The starting design is a nanobody (VHH) modelled against a DUF192 domain-containing protein from unclassified Nitrospirota, with all three of its CDR loops touching the target. Every structure and every effect on binding described here is computed rather than measured.

Target sequence: MRSEAPKIYNVTLLCDTPDLRTKGLQGFRQLEQDEAALFVFERTGPVSFWMGSVTFPIDIIFIGPDSKVGRVYPFCKPASLDVYPSIGSVKWVIETAAGSGISVGDSVKFSSELGARSAE

Starting nanobody: QVQLQESGGGLVQAGGSLRLSCAASGSISSFLLTGWYRQAPGKQRELLASITRSGRTDYADSVKDRFTISRDNAKNTVYLQINSLKPEDTAVYYCNSASGSRSEIPEQYWGQGTQVTVSS

A model of the two together, with the target as the first chain:
């Protein structure tokens, strides 16, 4: 248990296939403060994200197989060529509305309310 | 295989306007993001404006209200209208188009550049 209150998100977009990961938030107009897109990778490894098809600012949060946040990019600029590489191996990526306050080292718990569909 | 060609640069008096064109050899509807950049001698290349496939635009603070990006899919061309030009706008102007999965490094294509020179 951390000193900070847990942050709970409803997964409004689950990207657990190659086609879904390719599109991500393409076509979305916004995310509410309690909403997230969840990317699930079948195999762990480094990944890079970019914002070319996303039209509103977001936080991009990289989560390792240990369920800990390994990298956070806050306030990612929409409609941008900026590339956001992970540090180390990633199992999940969460995208939220900008300004989430999520920090490296935070633990992440997946449930039916969070939309977790891990193959393991 | 995809090539970008800028045109429309030249010498212009301060306060004047130019319309820059970025023509693609293939369909620009396949690109998720196209941007206009400039680079003055001795300076780093800077992003000026971008436009997504859906038509959403974004501008650097330094040029918003003076520059307008637009696209014409039938002509496979992205335009940058540059108004109220100042001597500090003198630079080589480049276009870049990018495509690819949200979770991969995008493929990028750059034009050769077009010179804009603003005299006082």
């Amino acid at each position: 248990m951390r000193s900070e209150a847990p942050k709970i998100y409803n997964v409004t977009l689950l990207c657990d296939t190659p086609d879904l990961r390719t599109k991500g938030l393409q076509g979305f107009r916004q995310l509410e403060q309690d909403e997230a897109a969840l990317f699930v990778f079948e195999r762990t490894g480094p990944v890079s994200f970019w914002m070319g098809s996303v039209t509103f600012p977001i936080d991009i949060i990289f989560i390792g197989p240990d369920s800990k946040v390994g990298r956070v990019y806050p306030f990612c600029k929409p409609a941008s060529l900026d590339v956001y590489p992970s540090i180390g191996s990633v199992k999940w990526v969460i995208e939220t509305a900008a300004g989430s306050g999520i920090s490296v080292g935070d633990s992440v718990k997946f449930s039916s309310e969070l939309g977790a569909r891990s193959a393991e | 295989q995809v090539q970008l060609q800028e045109s429309g640069g030249g010498l212009v008096q301060a306060g004047g306007s130019l319309r820059l064109s970025c023509a693609a050899s293939g369909s620009i509807s396949s690109f998720l993001l196209t941007g206009w950049y400039r680079q003055a001698p001795g300076k780093q290349r800077e992003l000026l404006a971008s436009i997504t496939r859906s038509g959403r635009t974004d501008y650097a603070d330094s040029v918003k209200d003076r520059f307008t990006i637009s696209r014409d899919n039938a002509k496979n061309t992205v335009y940058l209208q540059i108004n109220s030009l100042k001597p500090e706008d003198t630079a080589v102007y480049y276009c870049n188009s990018a495509s690819g999965s949200r979770s991969e490094i995008p493929e990028q294509y750059w034009g050769q550049g077009t010179q804009v020179t603003v005299s006082s």

Numbering runs sequentially along each chain, not by an antibody scheme. In CDR1, L32 and L33 lie against target W50, while CDR2 meets target T55 and A79. CDR3 also surrounds target W50, forms backbone hydrogen bonds with target T22, S48 and W50, and reaches target F41, F49, L81 and V83. All substitutions are in the binder, and the parent is always the best design so far.

Problem. Q108 in CDR3 rests against target L81. What does Q108L do?

Solution. It is predicted to be tolerated, ranking about level with the parent, which is kept. Leucine still touches target L81, while binder L33 loses its contact with target W50 and binder S50 its hydrogen bond to target A79. A more hydrophobic partner for target L81 brings no net gain.

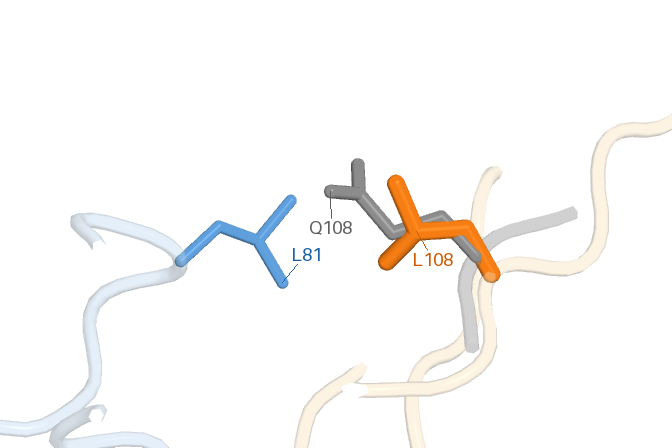
Q108L beside target L81, with the old side chain gray, the new one orange and target residues blue. Throughout, dashed lines are the polar contacts of just the one model drawn; only those that persist from model to model count as bonds in the text.

Problem. L33 in CDR1 nestles among target W50, G52, A79, S80 and L81. How does L33M fare?

Solution. The variant ranks far worse, and no reliable complex emerges. Methionine is also hydrophobic, so this spot probably depends on leucine's compact, branched shape.

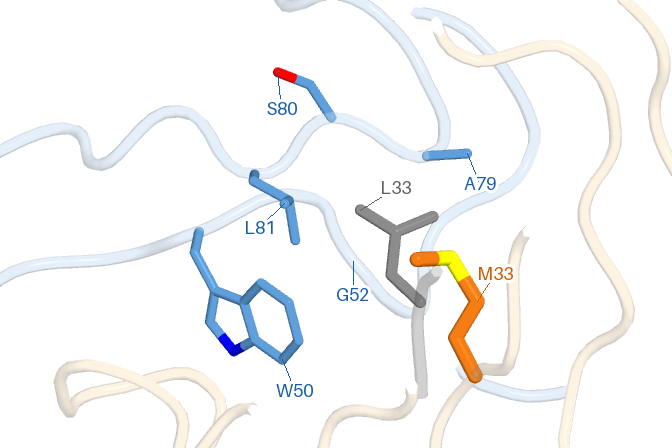
L33M among target W50, G52, A79, S80 and L81.

Problem. L32 in CDR1 contacts target W50 and S53, and I105 in CDR3 only grazes target S48 and V83. What follows from L32D with I105P?

Solution. Predicted affinity rises, and this variant becomes the parent. D32 keeps both contacts and adds a hydrogen bond to target Q26, P105 settles against target S48, and binder R102 gains contact with target F49. Aspartate may suit the polar neighbors, and proline may steady the loop, but their contributions cannot be separated.

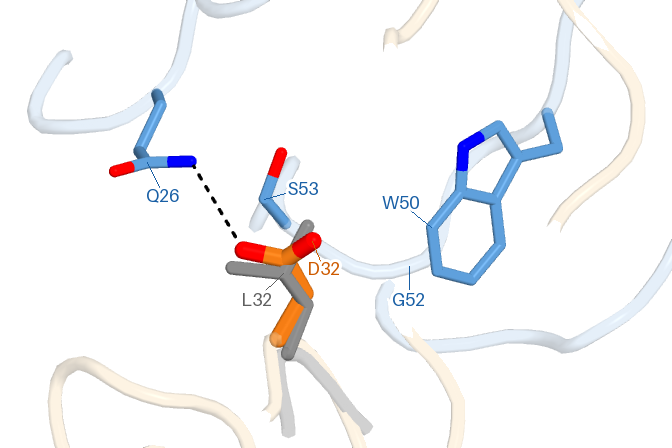
L32D with target Q26, W50, G52 and S53.

Problem. R102 in CDR3 pairs its backbone with those of target T22 and W50. It also contacts target T22, F49 and V54, makes a further hydrogen bond to the target W50 backbone, and forms a salt bridge with target E95. What happens with R102V?

Solution. The substitution is predicted to be highly damaging, leaving no dependable binding mode. The lost salt bridge is a tempting explanation, but valine also branches right beside the backbone and may disturb its pairing with the target. This variant alone cannot distinguish the two.

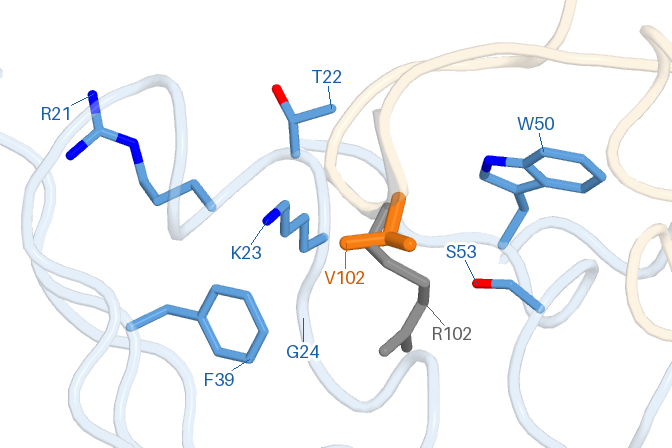
R102V near target R21, T22, F39 and W50.

Problem. Binder T52 touches target A79, N96 brushes target L81, G100 skims target T22 and W50, and E104 pairs backbones with target S48. How do T52P, N96Q, G100P and E104Q perform together?

Solution. They rank far worse, and the nanobody cannot be placed with confidence. The new prolines could distort CDR2 and CDR3, although no single substitution can be blamed.

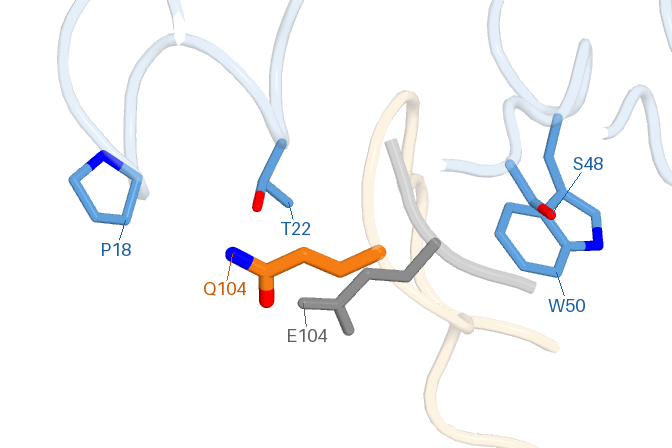
E104Q with target P18, T22, S48 and W50.

Problem. Binder P106 lies on target W50 and V83, and E104 bonds to the target S48 backbone. Binder Q108 and, faintly, N96 touch target L81. What is the effect of N96W, E104S, P106I and Q108L?

Solution. The set is predicted to diminish binding greatly and yields no trustworthy complex. Q108L was tolerated alone in an earlier parent, so suspicion falls on the other substitutions, perhaps the bulky tryptophan or the loss of proline.

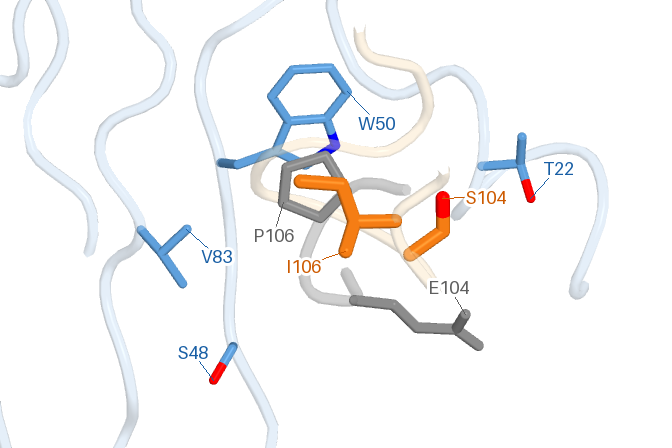
P106I and E104S overlaid on the parent's pose, with target T22, S48, W50 and V83.

Problem. Binder R102 holds target T22 and W50 through its backbone and target E95 through its charge. How does R102P compare with the parent?

Solution. It ranks far worse, with no settled placement on the target. Proline has no amide hydrogen to donate and restricts backbone angles, so it plausibly breaks the main-chain pairing.

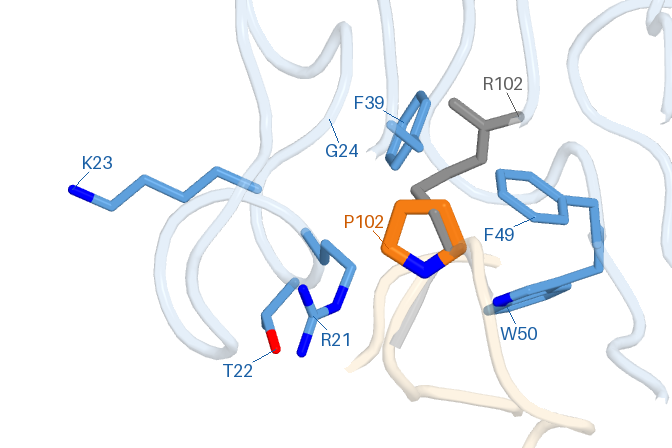
R102P near target T22, F39, F49 and W50.

Problem. The ring of binder P106 sits against target W50 and V83. What does P106W do?

Solution. Predicted affinity falls sharply, and the bound arrangement becomes uncertain. Tryptophan offers more hydrophobic surface, but it probably cannot replace the compact shape and backbone constraint of proline.

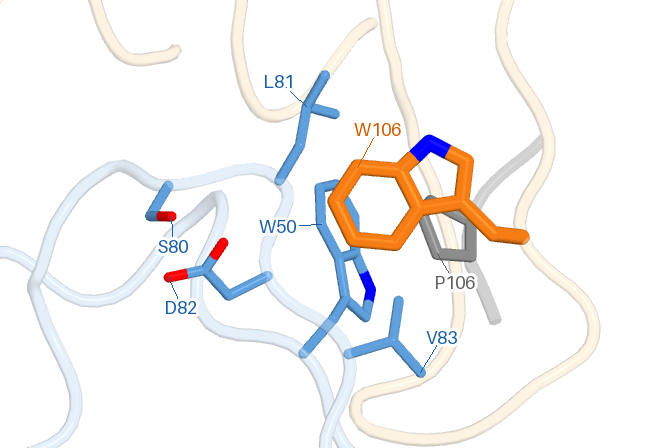
P106W overlaid on the parent's pose, with target W50, L81 and V83.

Problem. In CDR2, S50 lightly touches target A79, while R56 contacts target T55 and P78 and bonds to the former's backbone. In CDR3, R102 and P106 both engage target W50. What comes of S50M, R56F, R102M and P106V?

Solution. The combination is predicted to be severely damaging, and no credible complex forms. Losing P106 may be enough, given the P106W result, so little can be concluded about the other substitutions.

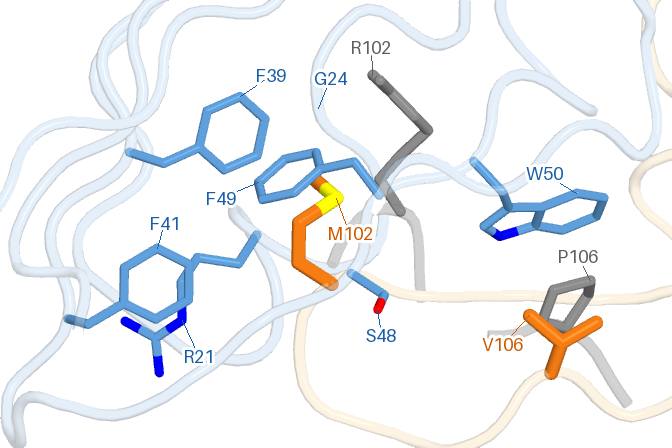
R102M and P106V overlaid on the parent's pose, with target F39, F41, F49 and W50.

Problem. Binder P106 contacts the hydrophobic target residues W50 and V83. How does P106I fare on its own?

Solution. It ranks far worse, again without a reliable placement. Hydrophobic replacements of quite different sizes have now failed, which suggests that proline matters for shaping CDR3.

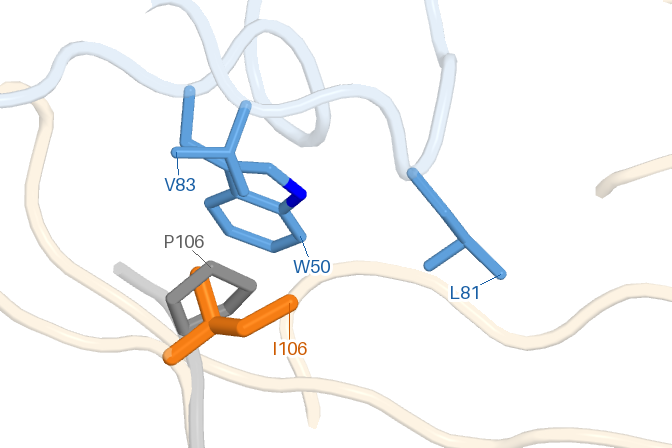
P106I beside target W50, L81 and V83.

Problem. D58 in CDR2 makes only glancing contact with target A79, and target K77 lies nearby. What does the charge reversal D58R do?

Solution. It is predicted to boost binding and is carried forward. R58 lies against target K77 and A79 and hydrogen-bonds to the latter's backbone. The longer reach apparently outweighs the cost of bringing two positive charges close together.

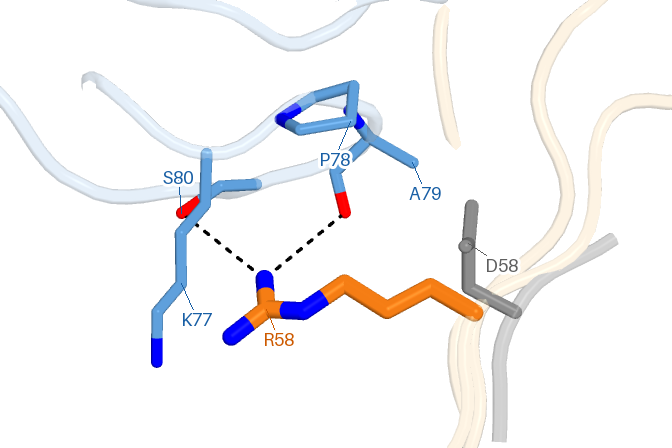
D58R with target K77, P78, A79 and S80.

Problem. Binder R56 now touches target T55 and hydrogen-bonds to its backbone. What happens with R56F alone?

Solution. The variant ranks better and becomes the parent. F56 gives up the hydrogen bond but spreads across target T55, P78 and A79. An aromatic ring probably suits the methyl groups and proline ring there. The earlier combination containing R56F gave no sign of this benefit.

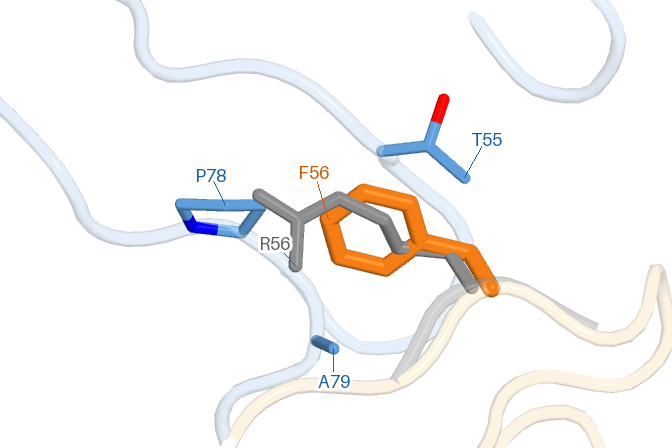
R56F beside target T55, P78 and A79.

Problem. Binder D32 contacts target W50 and S53, while R58 touches target K77 and bonds to the backbone of target P78 and A79. Binder S99 grazes target W50, and S101 touches target T22 and bonds through its backbone to target W50. How do D32R, R58A, S99P and S101F fare?

Solution. Predicted affinity falls steeply, with no well-defined complex. R58A removes a side chain that had helped, and the others alter charge, flexibility or bulk near target W50. Any of them could contribute.

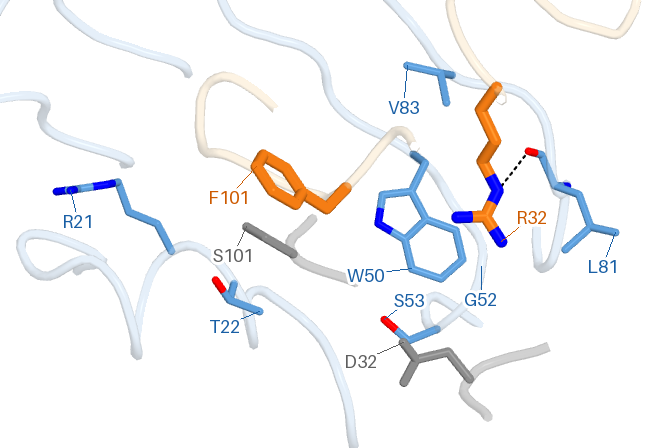
S101F and D32R with target T22, W50, G52 and S53.

Problem. Binder S103 rests on target F41 and F49, and E104 pairs backbones with target S48. Binder D32 meets target W50 and S53, and S99 just reaches target W50. What results from D32N, S99I, S103N and E104G?

Solution. This variant ranks worse. The substituted positions all keep their contacts, but binder P105 comes away from target S48. Glycine next door may loosen the loop, though the contacts do not identify a culprit.

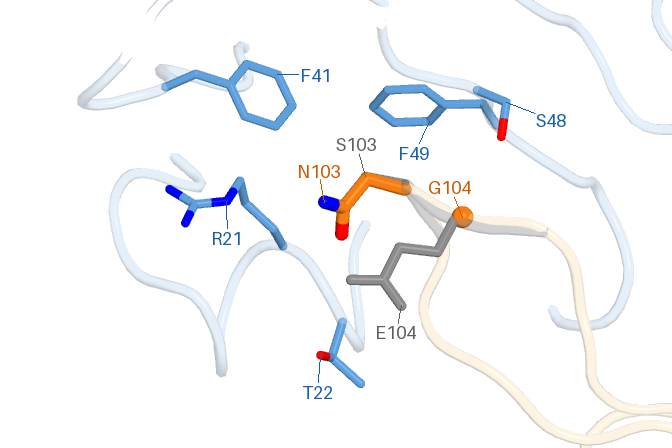
S103N and E104G near target F41, S48 and F49.

Problem. With binder S103 on target F41 and F49, and P106 on target W50, what do S103N and P106W do together?

Solution. They are predicted to diminish binding greatly. N103 adds target R21 to its contacts, W106 touches target W50 and V83, and binder R58 gains contact with target A79. However, binder P105 leaves target S48 and Q108 leaves target L81. As P106W was damaging alone, a reshaped CDR3 is the likely cause, and the new contacts do not compensate.

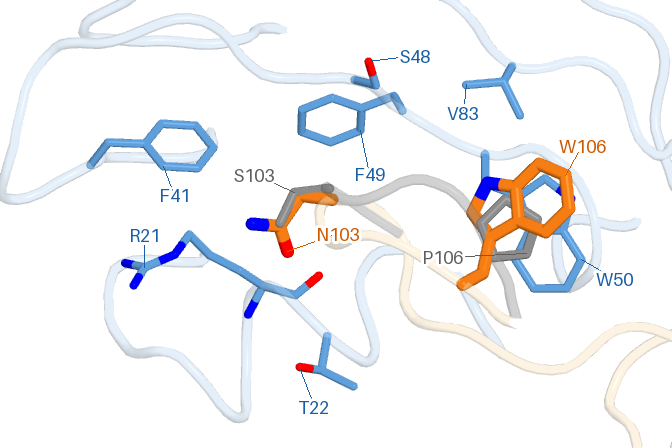
S103N and P106W with target R21, F41, F49, W50 and V83.

Problem. Binder T52 contacts target A79, and P105 contacts target S48. Binder S99 and G100 skim target W50, with G100 also near target T22. How does a variant with T52V, S99R, G100E and P105S rank?

Solution. It ranks far worse. V52 extends to target S53 and T55, E100 lies against target T22 and W50, and R99 stays peripheral. S105 makes no lasting contact, binder S101 loses its hold on target T22 and W50, and R58 trades its hydrogen bond to target A79 for simple contact. Replacing glycine and proline may change the path of CDR3, but neither substitution is tested alone.

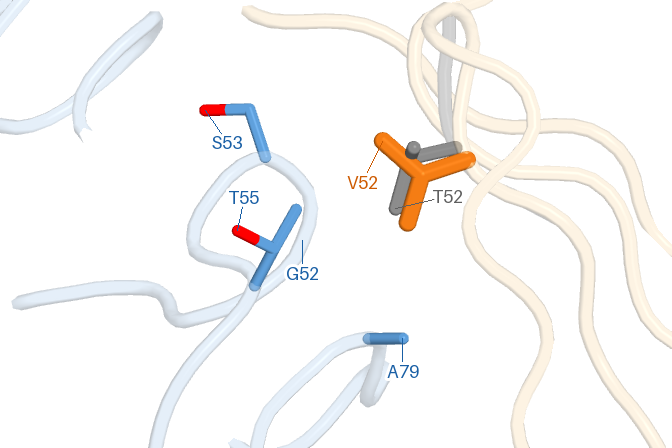
T52V among target G52, S53, T55 and A79.

Problem. Binder S103 touches target F41 and F49, and P106 touches target W50. What is the effect of the smaller residues in S103G and P106A?

Solution. The pair is predicted to be very damaging, and no convincing bound structure results. Both substitutions free the backbone and remove contact surface, consistent with a need for a firmly shaped CDR3.

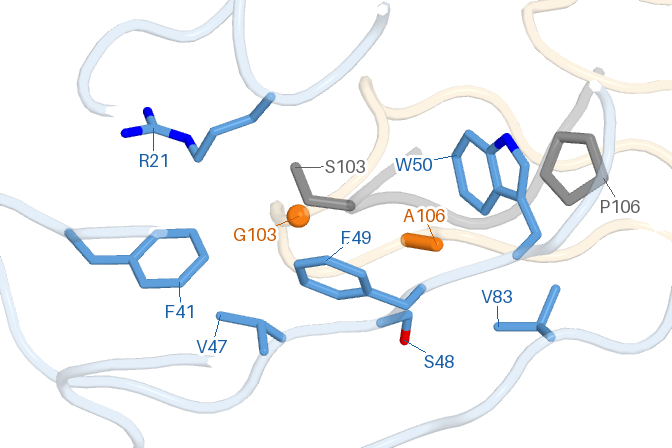
S103G and P106A with target F41, F49, W50 and V83.

Problem. T34 in CDR1 has no consistent target contact, and binder S99 brushes target W50. Binder S101 touches target T22 and bonds through its backbone to target W50, while S103 meets target F41 and F49. What follows from T34L, S99I, S101P and S103N?

Solution. The set is predicted to be advantageous and is kept. Contacts at the substituted positions hardly change. Elsewhere, the backbone of binder G100 gains a hydrogen bond to target W50, P105 reaches target V83 and W110 reaches target L81, while R58 loses its bond to target A79. P101 may set the loop's shape and L34 may adjust packing within the nanobody, but neither is isolated. S99I and S103N also appeared in a worse-ranking variant, so the accompanying substitutions evidently matter.

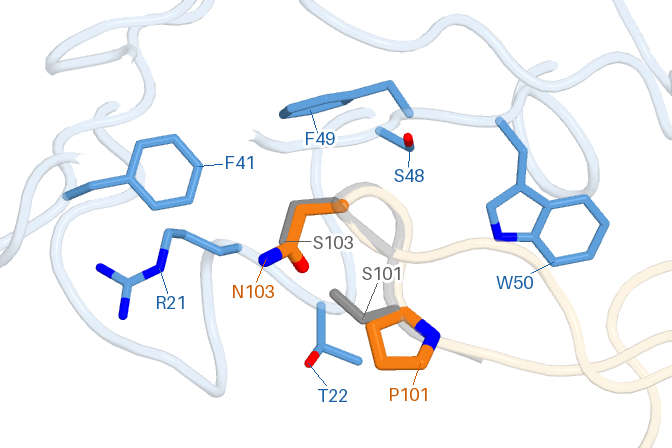
S103N and S101P near target T22, F41, F49 and W50.

Problem. Binder R102 still pairs backbones with target T22 and W50, contacts target F49 and V54, and forms its salt bridge with target E95. What does R102A do?

Solution. Predicted affinity is essentially unchanged, and the parent stays. A102 loses the side-chain contacts but keeps the backbone pairing, and binder D32 gains a hydrogen bond to target S53. The salt bridge therefore looks dispensable here. Valine and proline more likely failed by disturbing the backbone, although they were tried in an earlier parent.

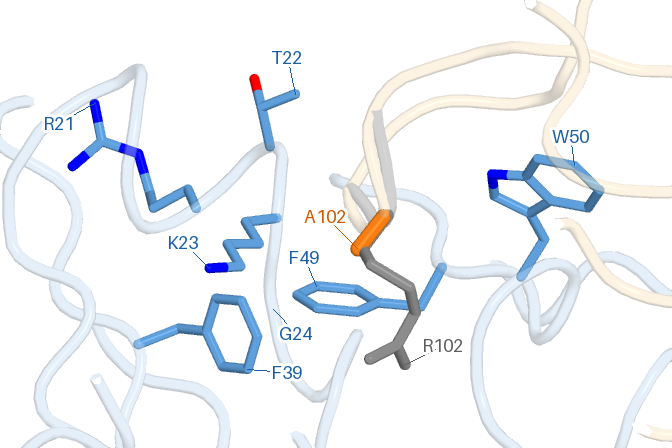
R102A near target T22, F39, F49 and W50.

The best design overall carries L32D, T34L, R56F, D58R, S99I, S101P, S103N and I105P. It ranks far better than the starting nanobody, and its interface is predicted with confidence.

Final nanobody: QVQLQESGGGLVQAGGSLRLSCAASGSISSFDLLGWYRQAPGKQRELLASITRSGFTRYADSVKDRFTISRDNAKNTVYLQINSLKPEDTAVYYCNSAIGPRNEPPEQYWGQGTQVTVSS

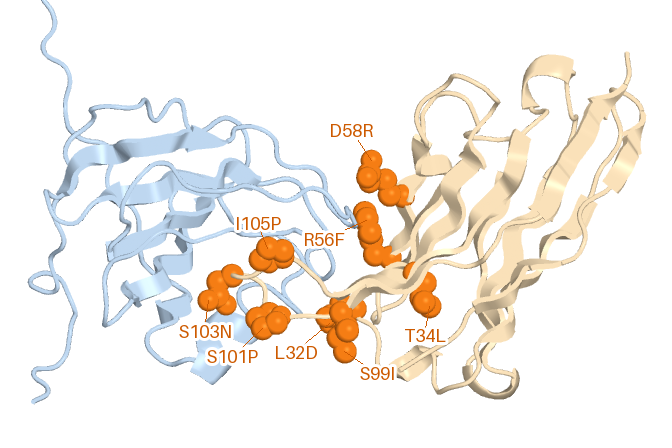
The final complex, with the target pale blue, the binder pale orange and side chains that differ from the start as orange spheres.

Against this target, the predictions favor a binder that surrounds target W50 and lays its CDR3 backbone along target T22, S48 and W50. Binder position 33 does better with leucine than methionine, and 106 does best with proline. Position 102 needs a residue that preserves backbone pairing, such as arginine or alanine. Prolines at 101 and 105, aspartate at 32 and asparagine at 103 all belong to favorable combinations, without individual proof. Facing target T55 and K77 to A79, single substitutions support an aromatic ring at binder position 56 and, at 58, an arginine long enough to reach the target backbone.

The predictions argue against replacing binder L33 or P106, putting valine or proline at 102 and, less certainly, loosening CDR3 with glycine at 103 or 104. Extra contacts appear to be worth little if they cost that loop its shape.